Biochemist: The target is RPABC3, a subunit shared by RNA polymerases I, II and III, from Ochrophyta: MATATSARVTLFEDIFEITHLNPEGKKFDLVNRLSATGTTFECDLLLDYNCQIYSLLEGEKMTLVLASTLNLDGTPDDHTSYNPATSHNNELTLADNYEYVMHGRVFDVSYKKDGVVVIAISFGGLLCRLTGDQRHLSSVLPDMRLYVLIKKD

The starting design is an 84-residue minibinder: GKKLSEEAEEIIEKVLKLFIDDPQVVYLKKKGKEKIEEAVEKQKEEAKERLEEAIEENPKEEFDASDIDRELLRAYLKKFFGLN

A model of the two together, with the target as the first chain:
């Protein structure tokens, strides 16, 4: 229902094909690190996720969105009062269109040669690193608080 | 021989507050909030242990306490995540 409004809040969106789980070996029992490549923008993704509560496998495709707010009308989220793990307030949010959502903070934005940017985000201690063309990732800024929203295709 | 400096303790506390103690998973379809909170808390205990190990492996007595907080936080987070 609210697809047009959610498009305004989107900092980045693509479908990623998962190429490897734990390419350098598994370091924590509860966390997988996946590598994936975006199908539209060809961004490279490295993502930690809680594999005790959410399952992703090599060869699967997933929609991944970075958003600055979960409000469907696109109004800013104050990031100080959003309720983790709760959604009983009678209002739908962007999260309701997805399966697994994390809140986090950008800790590094590094510009490389030829217009490539490397973005690193900590989602409460779980890494998200995106590498790709800065024109597709320019809305992601240092110290920004944001959400990653994931669903399997 | 002595304990971590006050600067190192401040760095650890800031990293924990800003980047590791964040709520993390805030929504999981078909799961109740108790299940999400349990899984997140368990993973955060592992993450804290890893942060302490990363700082112990590379104590920075040469870091200036007046250095830019962002640069130092970036360095420890990159080490924590195994990035270069």
């Amino acid at each position: 229902m609210a697809t047009a409004t959610s498009a305004r809040v989107t900092l980045f969106e693509d479908i990623f094909e998962i190429t490897h789980l734990n390419p350098e070996g598994k370091k924590f029992d509860l966390v997988n690190r996946l590598s994936a490549t975006g199908t539209t923008f060809e961004c490279d993704l490295l993502l930690d996720y809680n594999c005790q509560i959410y399952s992703l496998l090599e060869g699967e495709k997933m929609t991944l969105v970075l958003a600055s707010t979960l409000n469907l009308d696109g109004t800013p989220d104050d990031h100080t009062s959003y309720n983790p793990a709760t959604s009983h307030n009678n209002e739908l949010t962007l999260a309701d269109n997805y399966e697994y959502v994390m809140h986090g903070r950008v800790f590094d934005v590094s510009y490389k040669k030829d217009g490539v940017v490397v973005i690193a985000i900590s989602f409460g201690g779980l890494l998200c690193r995106l590498t790709g063309d800065q024109r597709h990732l320019s809305s992601v800024l240092p110290d920004m608080r944001l959400y990653v929203l994931i669903k399997k295709d | 021989g002595k304990k971590l400096s006050e600067e190192a303790e401040e760095i650890i506390e800031k990293v924990l507050k800003l980047f590791i103690d964040d709520p993390q998973v805030v929504y999981l379809k078909k799961k109740g909030k108790e299940k999400i909170e349990e899984a997140v808390e368990k993973q955060k205990e592992e993450a804290k242990e890893r942060l302490e190990e990363a700082i112990e492996e590379n104590p920075k007595e040469e870091f200036d306490a007046s250095d830019i907080d962002r640069e130092l936080l970036r360095a420890y987070l990159k080490k924590f995540f195994g990035l270069n």

How does it sit?

Structural biologist: Its strand, residues 26 to 28, pairs with the target strand around V101. Binder F19 and F81 rest on the target surface around F107, S122 and G125, while helix 2 passes target I53 and F28. Every structure and binding change here is computed, not measured.

Biochemist: Binder Y27 packs on target A95, E99 and V101, and binder F81 on target F107, S122 and G125 to L127. Tell me what Y27W/F81Y does to affinity.

Structural biologist: Lowers it, in the prediction. No reliable pose emerges, so neither substitution can be singled out.

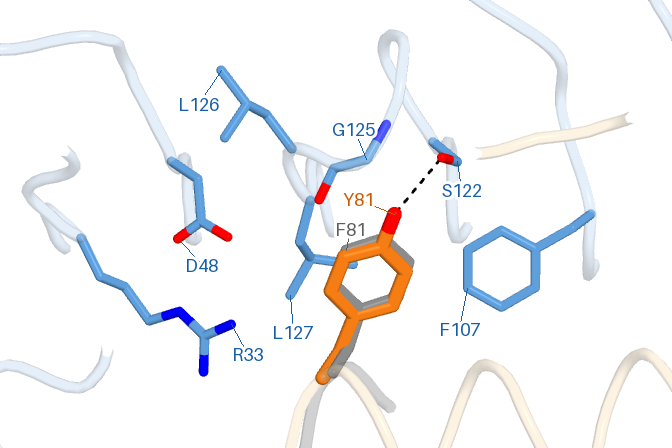
F81Y near target F107, S122 and L127, with the old side chain gray, the new one orange and target residues blue. Throughout, dashed lines are the polar contacts of just the one model drawn; the discussion ignores those that don't recur across predictions.

Biochemist: Binder P23, in a loop, grazes target H103. Give me a call on P23G/F81W: keep, cut, or indifferent?

Structural biologist: Cut; predicted binding worsens. The placement is again uncertain, leaving no contacts to explain it.

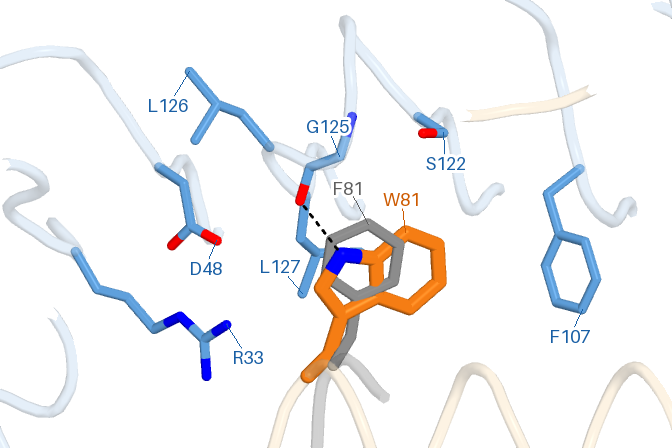
F81W beside target R33, F107 and L127.

Biochemist: Neighboring Q24 packs on target F123, G124 and L126, and hydrogen-bonds to the backbones of H103 and G124. What happens with Q24G?

Structural biologist: Predicted affinity rises, making this the best design so far. Glycine keeps the backbone bond to target H103, and binder K44 now reaches target G124. Removing the side chain may let the loop settle more comfortably.

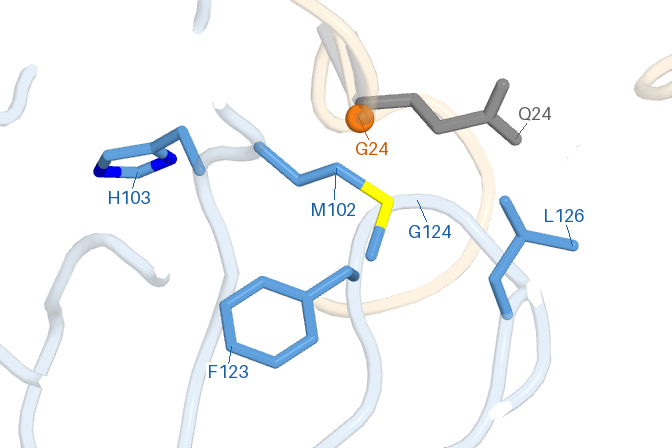
Q24G beside target H103, F123 and G124.

Biochemist: With G24 carried forward, take strand residue Y27 again, plus L73 in helix 3, which has no steady target contact. What does Y27K/L73H do?

Structural biologist: It lowers computed affinity. Lysine keeps the backbone pairing with target V101 but stops packing on E99. The flat ring may cover that strand better, though histidine could also disturb the binder's helix.

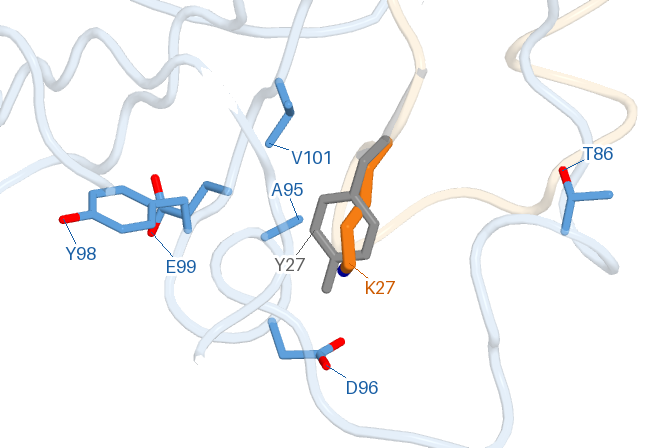
Y27K near target A95, E99 and V101.

Biochemist: In helix 2, K33 now makes no lasting contact and E46 packs on target F28. Your call on K33L/E46A?

Structural biologist: Cut; modelled binding worsens. Leucine only brushes target P84, and alanine still meets F28. Binder Y27, K44 and F80 lose contacts, so the cost may be indirect.

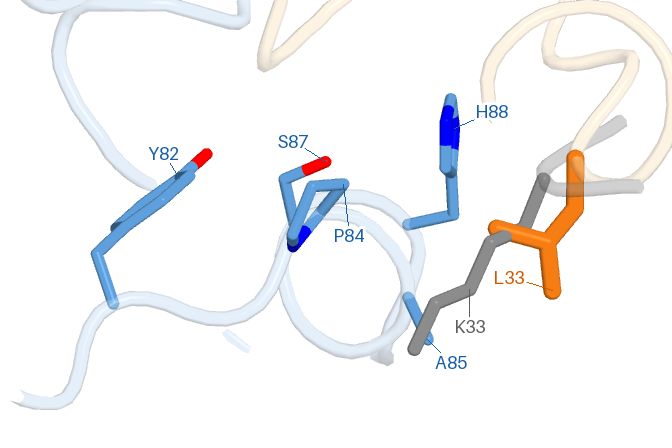
K33L near target Y82, P84 and A85.

Biochemist: Binder Y27 lies on target V101, and F81 on target F107 and L127. What happens when Y27K/F81W is introduced?

Structural biologist: Predicted affinity falls. There is no trustworthy pose, so I can't divide the blame.

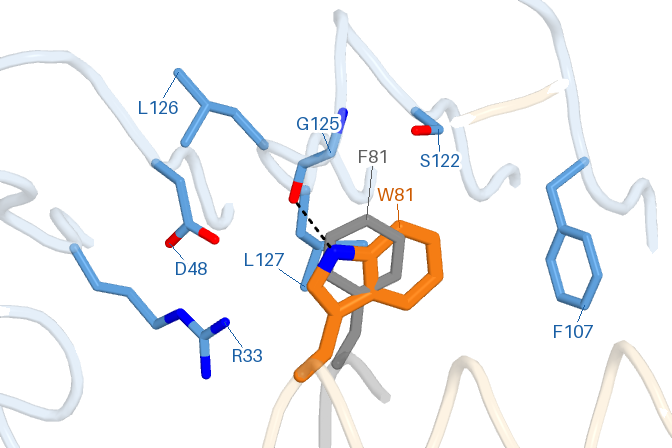
F81W near target F107, S122 and G125.

Biochemist: Tell me what E46D/F81G does, shortening the binder side chains that meet target F28 and F107, respectively.

Structural biologist: Lowers predicted affinity. Aspartate still touches target F28, but glycine retains only the backbone bond to target R33, and binder R74 loses its salt bridge with target D108. Emptying the space at 81 is the likely cost.

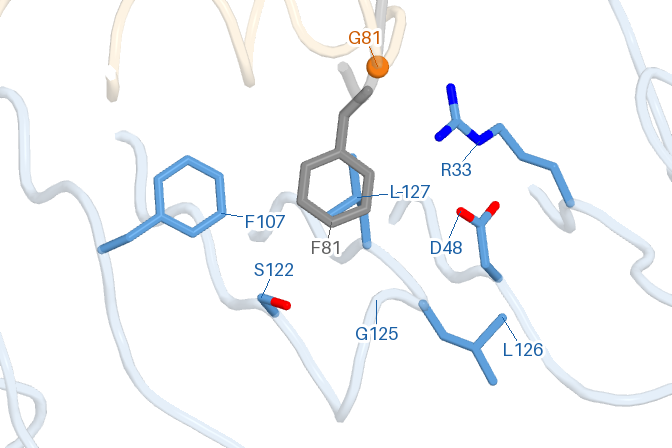
F81G near target R33, F107 and L127.

Biochemist: L18 in helix 1 skims target R105, and loop residue D22 hydrogen-bonds to target H103. Keep or cut L18W/D22Y?

Structural biologist: Cut; binding is predicted to worsen. Tryptophan covers target R105 and F107, and tyrosine spreads across H103 to R105 and bonds to R145. But binder F19 loses its backbone bond with target G125. The rings may displace useful contacts, and position 22 gives up a charge suited to that basic patch.

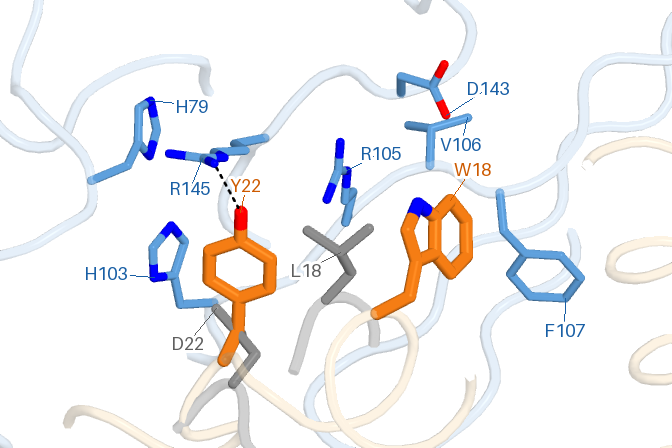
D22Y and L18W near target H103, R105, F107 and R145.

Biochemist: Binder V26 pairs with the target backbone at V101 and packs on M102 and Y147, while binder K44 touches target G124. What happens with V26P/K44R?

Structural biologist: Computed affinity falls. The pairing at 26 disappears, proline takes over binder V25's contacts with target I53, Y100 and M102, and arginine finds no partner. Proline lacks a backbone NH, which probably upsets the strand's register.

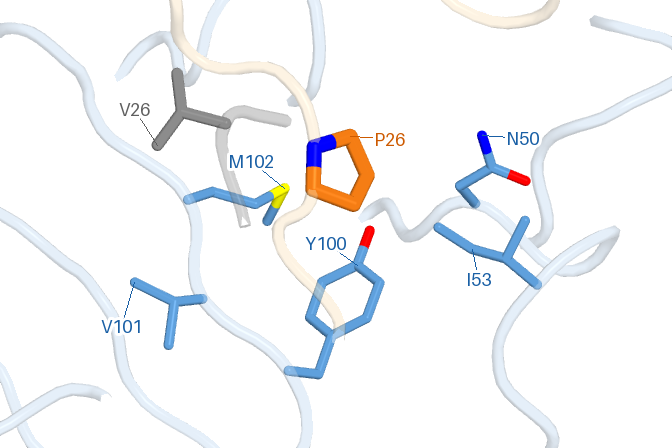
V26P near target I53, Y100 and M102, with the old binder laid onto the new pose.

Biochemist: I20, in helix 1, lightly touches target G124 and G125, near K44's contact. What does I20G/K44Y do?

Structural biologist: It lowers modelled affinity. Neither new residue holds on to the target, and binder F19 leaves target R105 and F107. Glycine may loosen the helix that positions it.

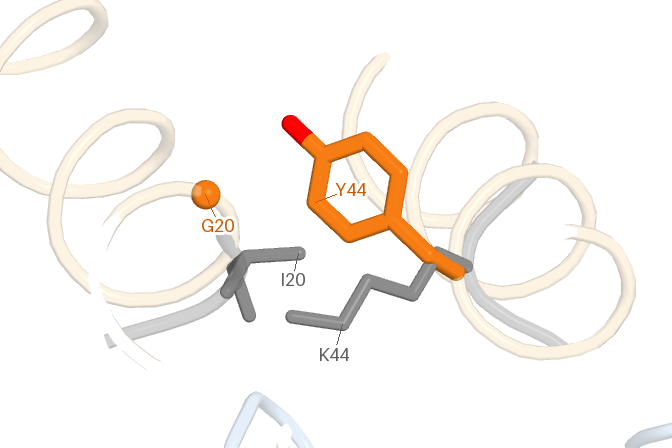
I20G and K44Y, with the old binder laid onto the new pose and no target residue close enough to draw.

Biochemist: Strand residue L28 packs on target I53, Y54 and Y100, and R50 in helix 2 on target F28. Your call on L28H/R50I?

Structural biologist: Indifferent; predicted binding is about flat, so neither is kept. Histidine loses target Y100 but bonds to the I53 backbone, and isoleucine still meets target F28. Gains and losses seem to cancel.

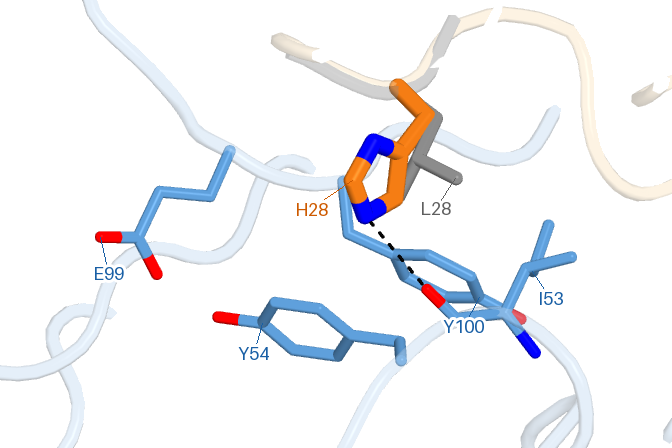
L28H near target I53, Y54 and Y100.

Biochemist: Return to binder L18, skimming target R105, and R50, on target F28. What happens with L18W/R50H?

Structural biologist: Predicted affinity holds roughly steady, and the best design so far stands. Histidine keeps target F28. Tryptophan takes up target R105 and F107 as binder F19 leaves them, apparently an even trade.

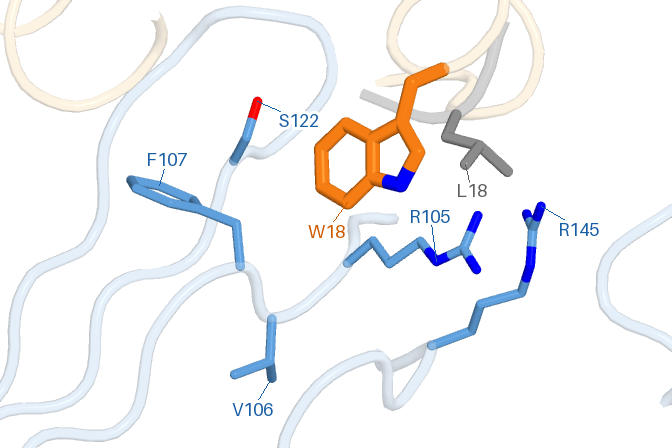
L18W near target R105, F107 and S122.

Biochemist: Binder K42 just reaches target L30, along helix 2 from K44 on target G124. Tell me what K42F/K44N does.

Structural biologist: Lowers it, by the prediction. Phenylalanine packs on target L30 and Q52, but asparagine hardly reaches G124, and binder F19 loses its backbone bond with target G125. The added packing apparently doesn't compensate.

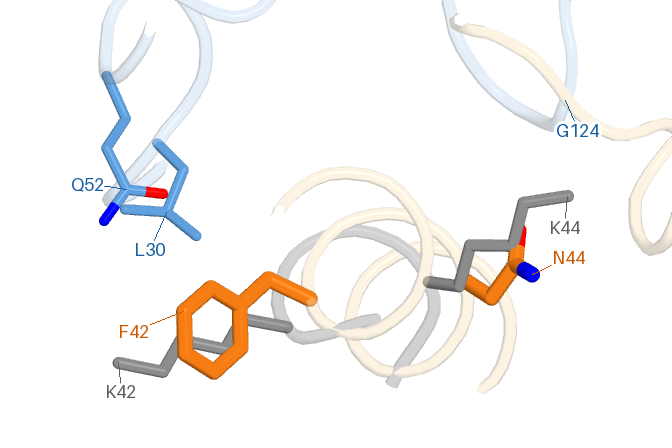
K42F and K44N near target L30, Q52 and G124.

Biochemist: Binder F19 packs on target R105, F107 and S122, and D22 bonds to target H103. Keep or cut F19L/D22I?

Structural biologist: Cut; computed binding worsens. Leucine loses target R105 and the G125 backbone bond. Isoleucine packs on target H103, G104 and R145, but its side chain cannot hydrogen-bond. Either loss could matter.

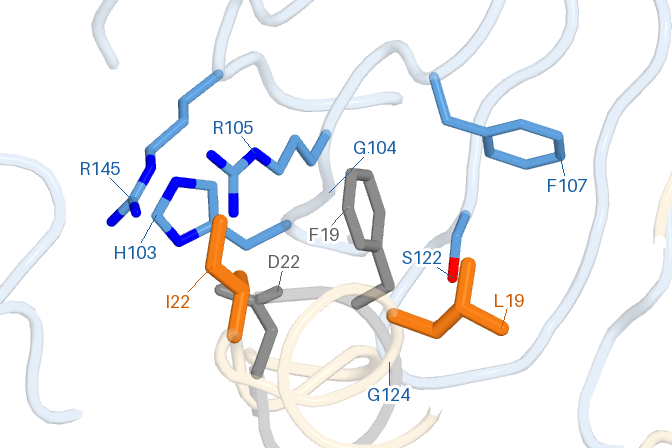
F19L and D22I near target H103, R105, F107 and R145.

Biochemist: Binder K29, just past the strand, pairs with the target backbone at E99, and Q43 in helix 2 packs on target L126. What happens with K29Y/Q43T?

Structural biologist: Predicted affinity falls sharply, with no dependable pose. Lysine may suit the acidic target E99, and threonine is a poor helix former, but those are guesses.

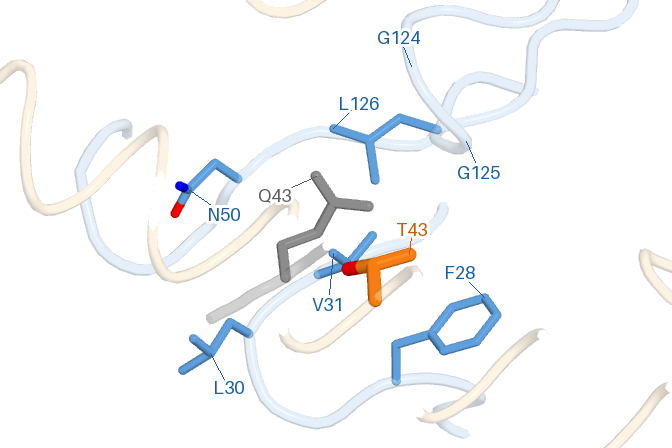
Q43T near target F28, V31 and L126.

Biochemist: And what does Y27K/Q43L do, changing the binder residues on target V101 and L126?

Structural biologist: It lowers predicted affinity, and the pose is unresolved. Every design with lysine at 27 has fared worse, though always alongside another substitution.

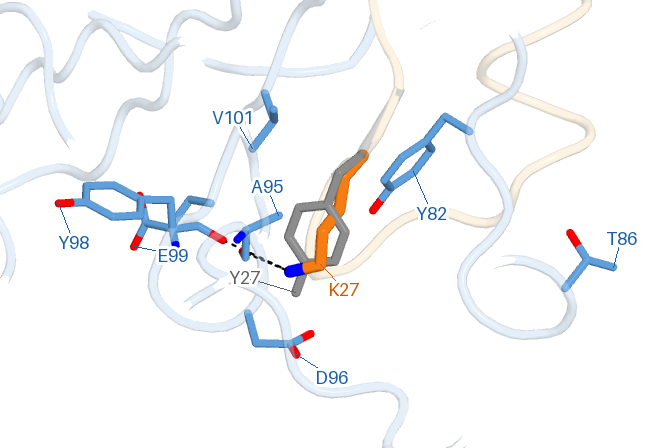
Y27K near target A95, D96 and V101.

Biochemist: Binder K44 rests on target G124, and F81 spans target F107 to L127. Your call on K44Q/F81L?

Structural biologist: Cut; modelled binding worsens. Glutamine only brushes target G124. Leucine shifts to target A120 and L127 through R129, giving up the R33 backbone bond for one to R129. It may be too small to hold the original seat.

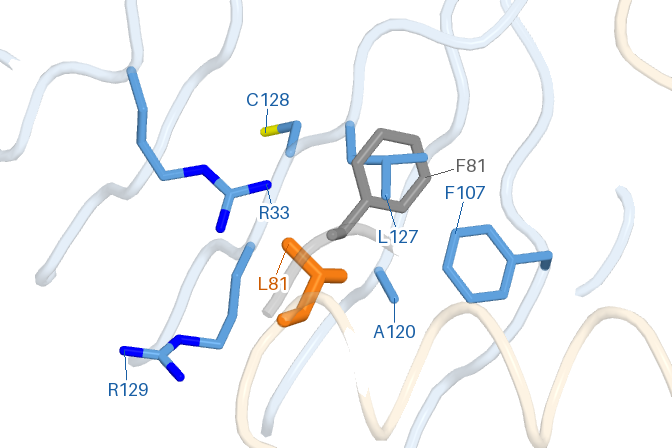
F81L near target A120, L127 and R129, with the old binder laid onto the new pose.

Biochemist: Binder Q43 touches only target L126, which F81 also packs on. What happens with Q43W/F81M?

Structural biologist: Predicted affinity rises, and this becomes the best design so far. Tryptophan packs on target F28, V31, G125 and L126 and bonds to the G124 backbone. Methionine meets target F28 and L127, keeps the R33 bond, and leaves F107. I suspect tryptophan's broad hydrophobic cover drives the gain, but it isn't isolated.

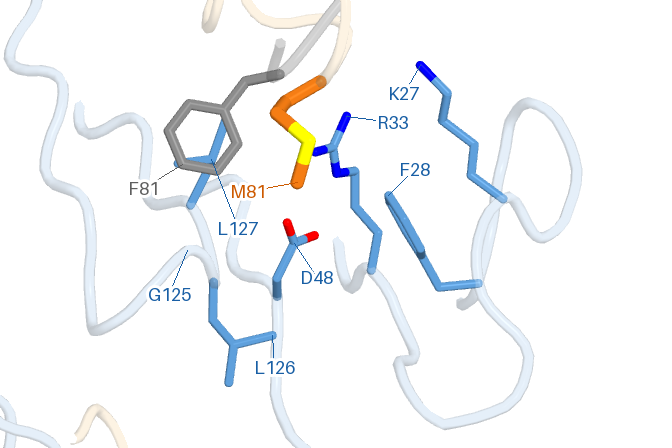
F81M near target F28, R33 and L127.

Biochemist: On that design, L77 in helix 3 grazes target L127, and M81 packs on target F28 and L127. Tell me what L77M/M81W does.

Structural biologist: Raises predicted affinity greatly, so both are kept. Methionine packs on target F107. Tryptophan covers target F107, S122 and L127, keeps the R33 bond and adds one to the G125 backbone. W81 fared worse alongside P23G or Y27K, so those partners may have been responsible, or it may need W43 or M77.

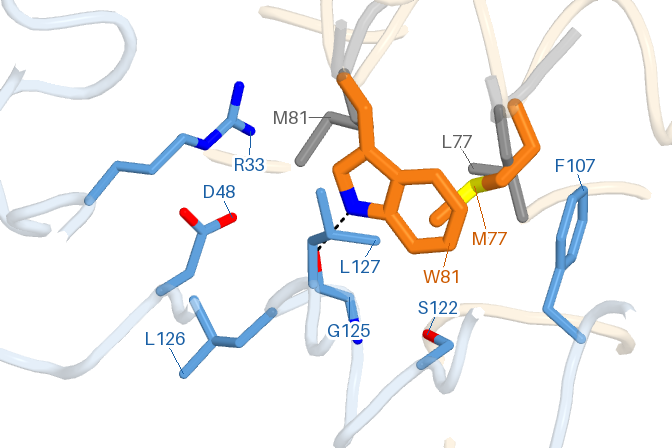
M81W and L77M near target R33, F107, G125 and L127.

Biochemist: Which design is best overall?

Structural biologist: That one, Q24G/Q43W/L77M/F81W relative to the start, with far better predicted binding and a confidently modelled interface: GKKLSEEAEEIIEKVLKLFIDDPGVVYLKKKGKEKIEEAVEKWKEEAKERLEEAIEENPKEEFDASDIDRELLRAYMKKFWGLN

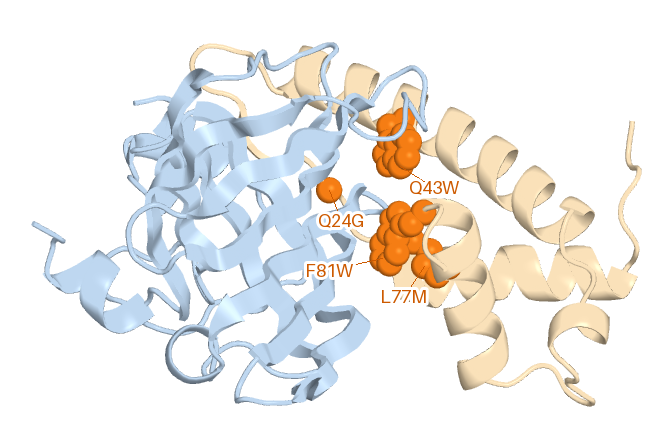
The final complex, target pale blue and binder pale orange, with side chains that differ from the start as orange spheres.

Biochemist: So what does this target want?

Structural biologist: The predictions favor a binder strand paired with target E99 to H103, with glycine at 24, valines at 25 and 26, and tyrosine at 27. They favor large hydrophobic side chains around target F28, F107 and L127: W43 and W81, which also bond to the target's G124 and G125 backbone, supported by F19 and M77. Binder D22, R70 and R74 supply charges opposite target R145, D143 and D108, though the arginines were never varied. Positions 18, 28 and 50 appear tolerant.

They disfavor proline at 26, lysine at 27, glycine or leucine at 81, losing the aspartate at 22 and, most strongly, K29Y/Q43T. Those verdicts all come from paired substitutions, so each individual cause remains an inference.